User: A tryptophan stands out in the binding site on this bacterial PBS lyase, alongside a pair of glycines and a stretch of leucines and methionines. How do mutations in a 73-residue minibinder play out against that surface?

The target is: MPKLFRDRTLPALCPFCRAEIPPPAEVEGGQWYDFAAGSCTCGAIFAHDPTARNGGAVFLQALLMAADGDMDRAMGLGEGVDYDVGYVQKYNSELHRLEPNSFGTLYFVRLRAAAGD

The starting binder is: NKDRWVLFLFMQFAKKLRGKPKDRKLVRREKRKALREIEKNPNLSKKEKRFLKKDFKRAVKMFFRGLRKQANQ

This is the structural model for those sequences.
Amino acid sequence: MPKLFRDRTLPALCPFCRAEIPPPAEVEGGQWYDFAAGSCTCGAIFAHDPTARNGGAVFLQALLMAADGDMDRAMGLGEGVDYDVGYVQKYNSELHRLEPNSFGTLYFVRLRAAAGD
Amino acid sequence: NKDRWVLFLFMQFAKKLRGKPKDRKLVRREKRKALREIEKNPNLSKKEKRFLKKDFKRAVKMFFRGLRKQANQ
């Protein structure tokens, strides 16, 4: 393939450890979770907002999943104290790559206790 | 960052309900407060207000869904 083709998209990487991430997938127990999600080998949990209009709800899902589905635990965690957040913007879920015209965002939560170096 | 701000409003809402998630008057009051904060924000367009309010409401729905899941375990 020409080098110019490679310059049109970028790989989807964890904002914490820069490892390649799996494509977000439908979560087991889908009656409780609205968004596709996944995890990074560093312990970060992420969820997909395909429209750029659900960021608060997608963030909440990622936080809840990081807390093992325990909403009371999740609500007791403090950003910058117990967990860090990150984003991957311009995410194209059909390609599993970043593309300038895409509106998708992956929202990441990594518990500080789960952080891998 | 508008997404972080909506999550912040949601976390404040959830914090107020801690230990009292079945108090329907409190839930309605705090939900209305958060929606009003979005509506009165002068830095948001009318379209942005509509989207952020929907985002907040979806977070609230997910919050109570999560509490119901825990109650069933």

Reply: The binder meets the site mainly through its first and third helices. Every structure and binding effect here is a prediction, with no binder made or tested. Each variant is built on and compared with the current lead, initially the starting design.

User: Binder M11, in helix 1, rests against target M75. What does M11G do?

Reply: The predicted effect is negative. G11 keeps no lasting contact, and binder F63 also loses target M75. Glycine probably leaves this nonpolar patch uncovered and may loosen the helix.

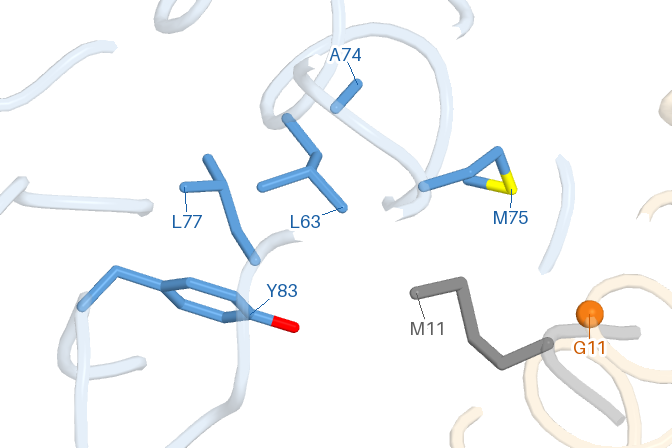
M11G near target L63, A74 and M75, with the old side chain gray, the new one orange and target residues blue. Each close-up shows one of several predicted models, with close polar atoms joined by dashes; a bond that most other predictions lack is treated as absent in the text.

User: What about V6I, D55N and A59V? Binder V6 grazes target G56, A59 touches A57, and D55 hydrogen-bonds to the backbone of G55, G56 and A57.

Reply: Predicted affinity falls sharply. I6 still grazes target G56 and V59 gains G56 and L60, but N55 keeps only the backbone bond to G56. Aspartate likely suits a row of backbone NH groups better, though the three mutations are not separated.

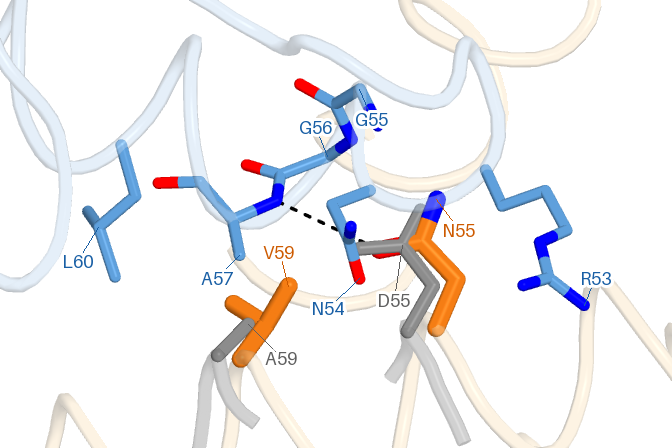
D55N and A59V beside target N54, G55, G56, A57 and L60.

User: Binder R18, in a loop, brushes target M75 and G76. And R18L?

Reply: Predicted affinity is about unchanged. L18 only skims target D72, suggesting this peripheral position contributes little here.

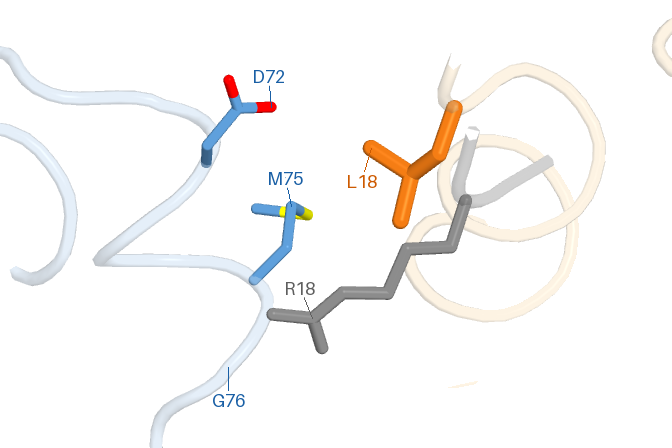
R18L near target D72, M75 and G76.

User: Next come R4Y, F63Q and G66N. Binder R4 touches target F59 and V85 and forms a salt bridge with E79, F63 covers M71 and M75, and G66 grazes M71.

Reply: These are expected to reduce affinity greatly, and no reliable binding position emerges. Losing a salt bridge and putting polar groups beside methionines could both contribute.

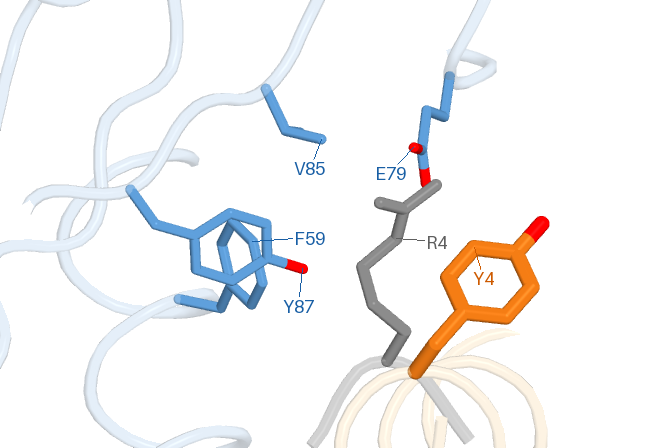
R4Y overlaid on the current lead's pose, near target F59, E79, V85 and Y87.

User: What if that glycine in helix 3, with its slight touch on target M71, changes alone as G66V?

Reply: The modelled interaction gets stronger, and this becomes the current lead. V66 nestles against target L64 and M71, probably filling nonpolar space that glycine leaves empty.

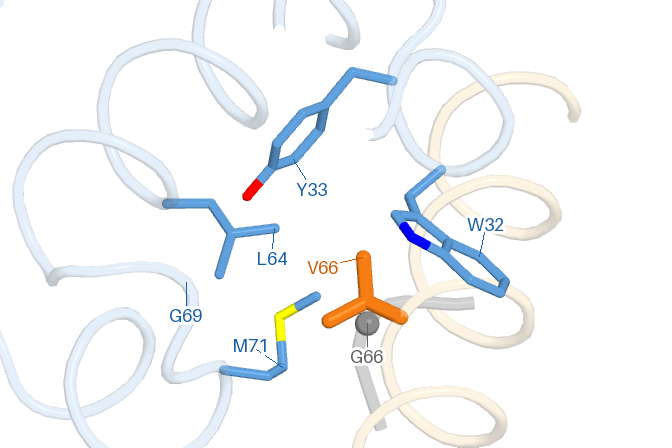
G66V beside target W32, L64 and M71.

User: How about V6A, F10Y and R58T? Binder V6 now touches target G56 and F10 meets L60. R58 lies along F35 and A57, pairs with D34 and hydrogen-bonds to N54.

Reply: The predicted effect is strongly negative. A6 hardly reaches target G56, Y10 keeps L60, and T58 retains only A57. Losing arginine's reach and charge is a plausible cause, but not an isolated one.

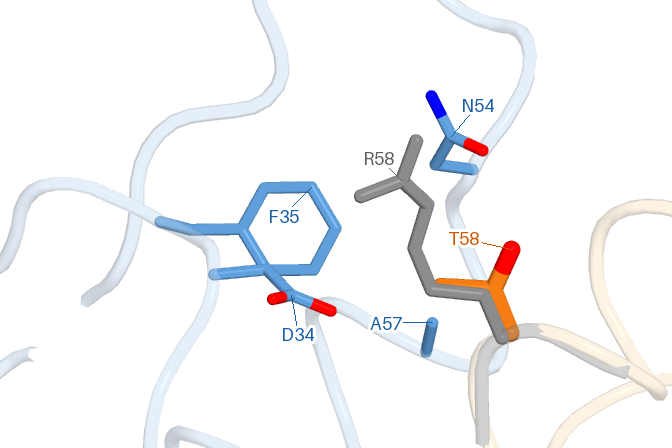
R58T near target D34, F35, N54 and A57.

User: Binder L7 and F10 both contact target L60, while L67 skims M71. What follows from L7R, F10S and L67A?

Reply: They are predicted to diminish binding. R7 reaches target F59 and forms a salt bridge with E79, S10 has no stable partner, and A67 still skims M71. The new charge pair apparently cannot offset the lost cover over L60.

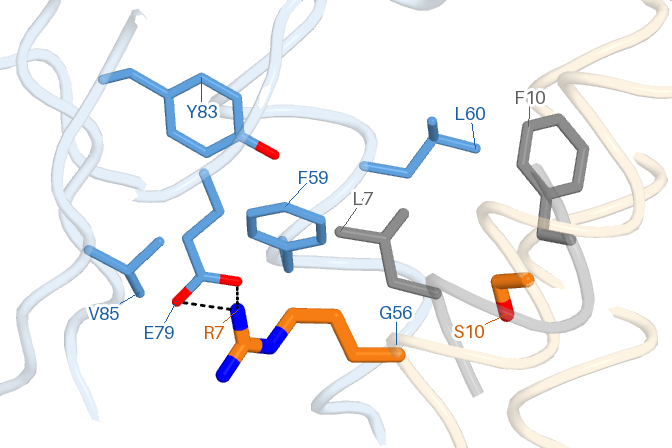
L7R and F10S near target F59, L60 and E79.

User: And M11F, A59M and F63Y? Binder M11 touches target M75, A59 touches A57, and F63 touches M71.

Reply: Predicted affinity rises, making this the current lead. F11 spans target L60, L63 and M75, M59 reaches G56, A57 and L60, and Y63 stays on M71. Fuller nonpolar packing likely helps, though no single mutation can be credited.

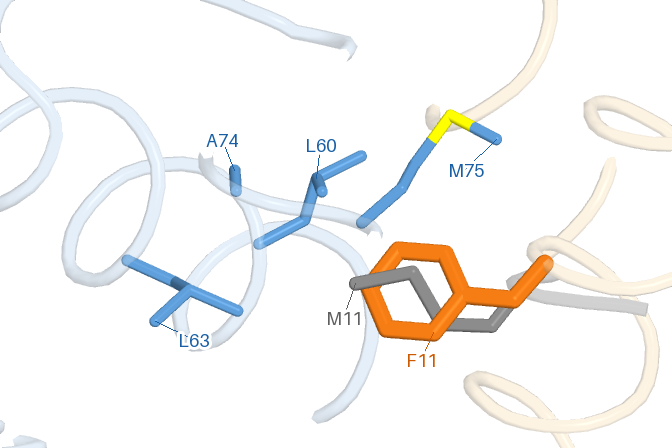
M11F among target L60, L63, A74 and M75.

User: Consider D3M, D55I and K69T. Binder D3 touches target G55 and hydrogen-bonds to Y107, D55 bonds to the G56 and A57 backbone, and K69 lies against W32.

Reply: The modelled interaction gets much weaker, with no trustworthy placement for the binder. Isoleucine's side chain cannot accept hydrogen bonds, which may matter, although the other mutations could contribute.

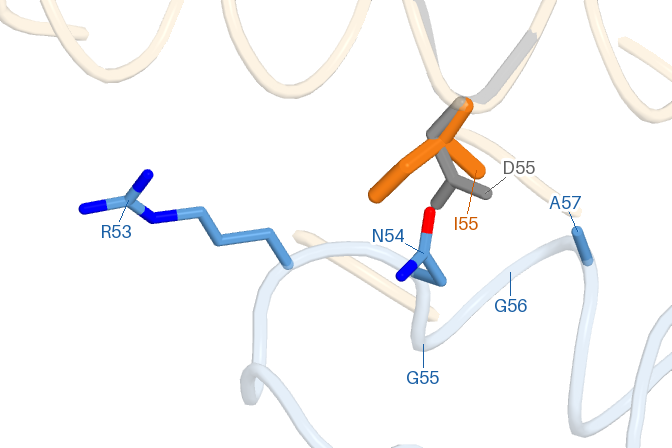
D55I overlaid on the current lead's pose, beside target N54, G55, G56 and A57.

User: Binder A14 and K15 both contact target M75, and D55 holds that same backbone. What do A14F, K15L and D55K do?

Reply: They are expected to reduce affinity severely, and the binding geometry becomes uncertain. Lysine would aim a positive charge at backbone NH groups, and F14 might crowd target M75. Neither explanation is isolated.

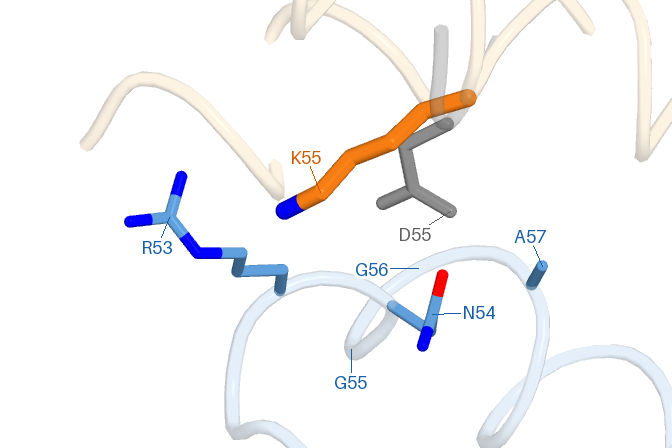
D55K beside target R53, N54, G55, G56 and A57.

User: Binder F51, in helix 3, leans on target R53. What about F51D?

Reply: The predicted effect is roughly neutral. D51 still touches target R53, without a salt bridge, so the aromatic ring seems dispensable.

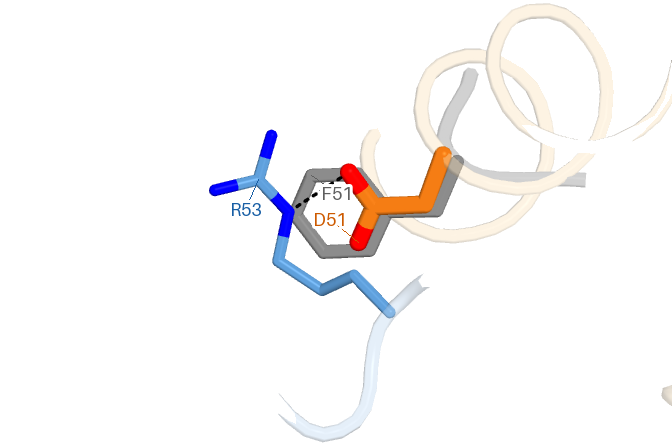
F51D next to target R53.

User: And D3A, where binder D3 contacts target G55 and hydrogen-bonds to Y107?

Reply: Predicted affinity stays about level. A3 keeps target G55 but loses the bond to Y107, which seems to add little.

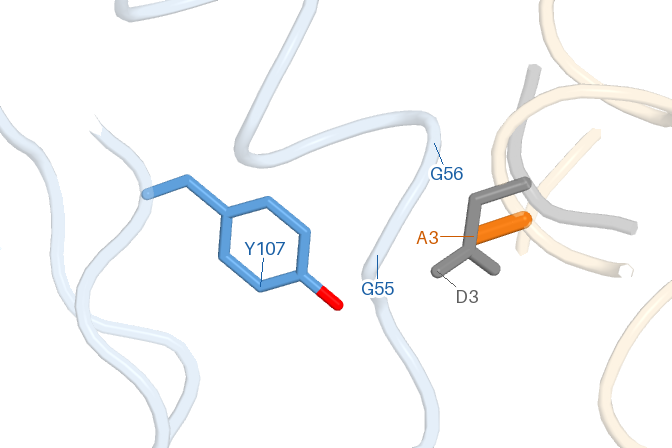
D3A near target G55, G56 and Y107.

User: Suppose D3A and F51D, at those same contacts, join K46R. Binder K46, in helix 3, has no consistent target partner.

Reply: The combination is predicted to boost binding and becomes the current lead. A3 and D51 keep target G55 and R53, and R46 has no partner either. Elsewhere, binder N1 hydrogen-bonds to target Y87, R4 presses against E79, and D55 regains the G55 backbone. The mutated residues' own contacts do not explain the gain, and K46R is never tried alone.

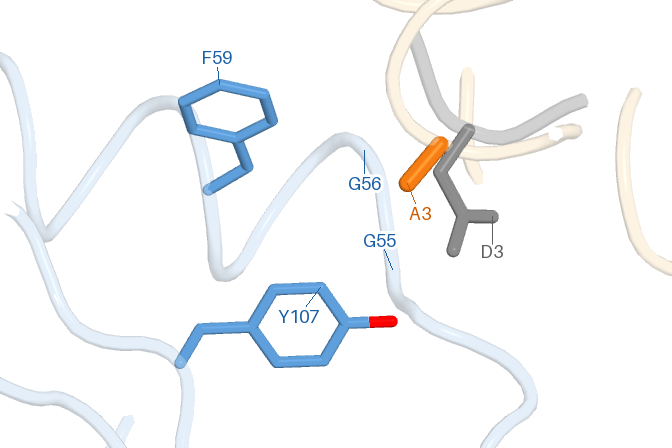
D3A near target G55, G56, F59 and Y107.

User: What about A3D, K69I and Q70V? Binder A3 touches target G55, K69 rests on W32, and Q70 brushes G69, D70 and M71.

Reply: Predicted affinity falls steeply. D3 recovers its bond to target Y107, I69 touches Q31 and W32, and V70 has no regular contact. Hydrogen bonds from binder N1 to Y87, D55 to G55 and R65 to Q31 disappear. The binder may sit less snugly, but the responsible mutation is unclear.

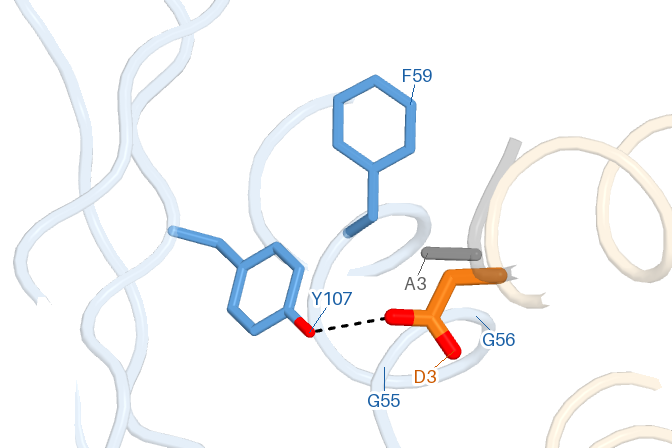
A3D near target G55, G56, F59 and Y107.

User: Binder Y63 sits against target M71. How does Y63D fare?

Reply: The predicted effect is strongly negative, leaving no dependable model of the complex. Phenylalanine and tyrosine both fit here, so a short, charged side chain probably suits this nonpolar spot poorly.

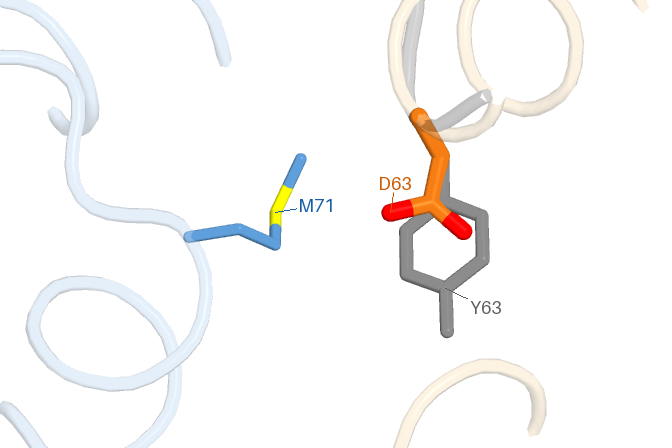
Y63D overlaid on the current lead's pose, beside target M71.

User: And L7V, R18P and R65K? Binder L7 contacts target F59 and L60, and R18 now pairs with D72. R65 lies on W32, pairs with D34 and bonds to the Q31 and W32 backbone.

Reply: The modelled interaction gets far weaker. V7 touches target G56 and F59 but loses L60, P18 has no firm contact, and K65 loses the W32 backbone bond while keeping the rest. Shorter reach and fewer hydrogen-bond donors may add up, and proline could distort the loop.

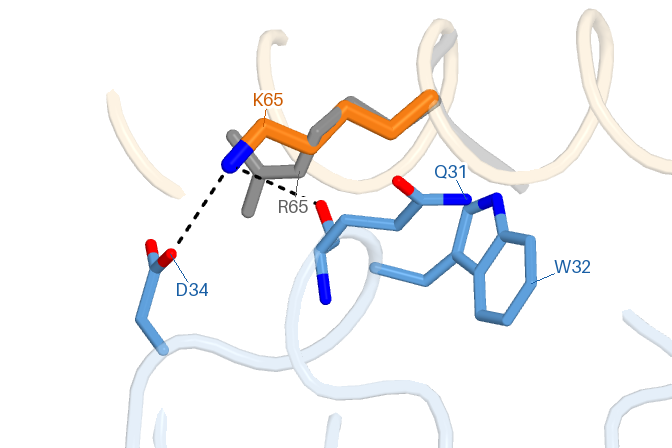
R65K beside target Q31, W32 and D34.

User: What happens with A3K, D51T and D55N? Binder A3 touches target G55, D51 touches R53, and D55 bonds to the backbone from G55 to A57.

Reply: They are predicted to diminish binding greatly, and the binder has no credible placement. Losing aspartate's charge at position 55 is again a suspect, though K3 and T51 may contribute.

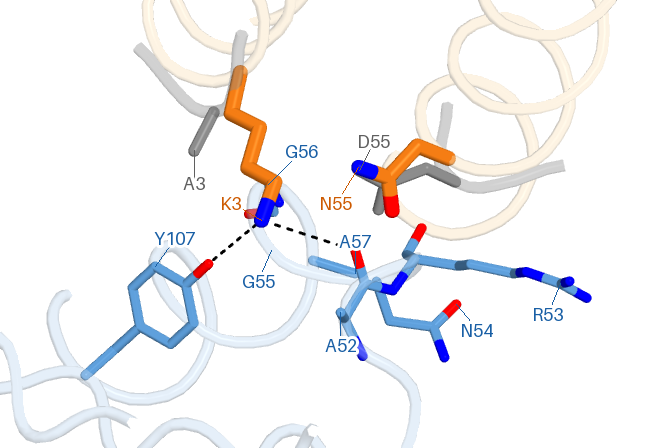
D55N and A3K near target R53, G55, G56, A57 and Y107.

User: Which design is best overall, and what does this target want?

Reply: The best carries D3A, M11F, K46R, F51D, A59M, F63Y and G66V. Its predicted affinity is far above that of the start, and its interface is modelled with confidence.

Its sequence is: NKARWVLFLFFQFAKKLRGKPKDRKLVRREKRKALREIEKNPNLSRKEKRDLKKDFKRMVKMYFRVLRKQANQ

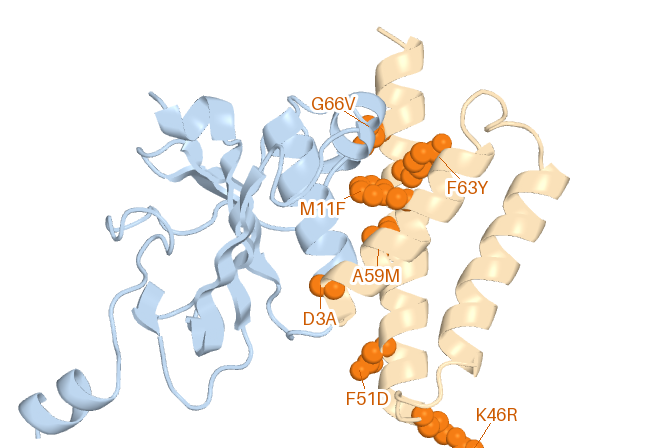
The final complex, with the target pale blue, the binder pale orange and side chains that differ from the start as orange spheres.

The predictions favor a nonpolar core over target L60, L63, L64, M71 and M75. That means large hydrophobic side chains at binder positions 7, 10, 11 and 59, an aromatic ring at 63 and valine at 66.

Around that core, they favor binder D55 against the target's G55 to A57 backbone. Every variant replacing it has much lower predicted affinity, although each carries other mutations too. With the same caveat, they favor arginines at binder 58 and 65 for target D34 and W32, and at 4 for E79.

Binder positions 3, 18 and 51 each tolerate the single substitution tried there. The predictions argue against glycine at 11, a negative charge at 63, and trading nonpolar packing for polar contacts in the core.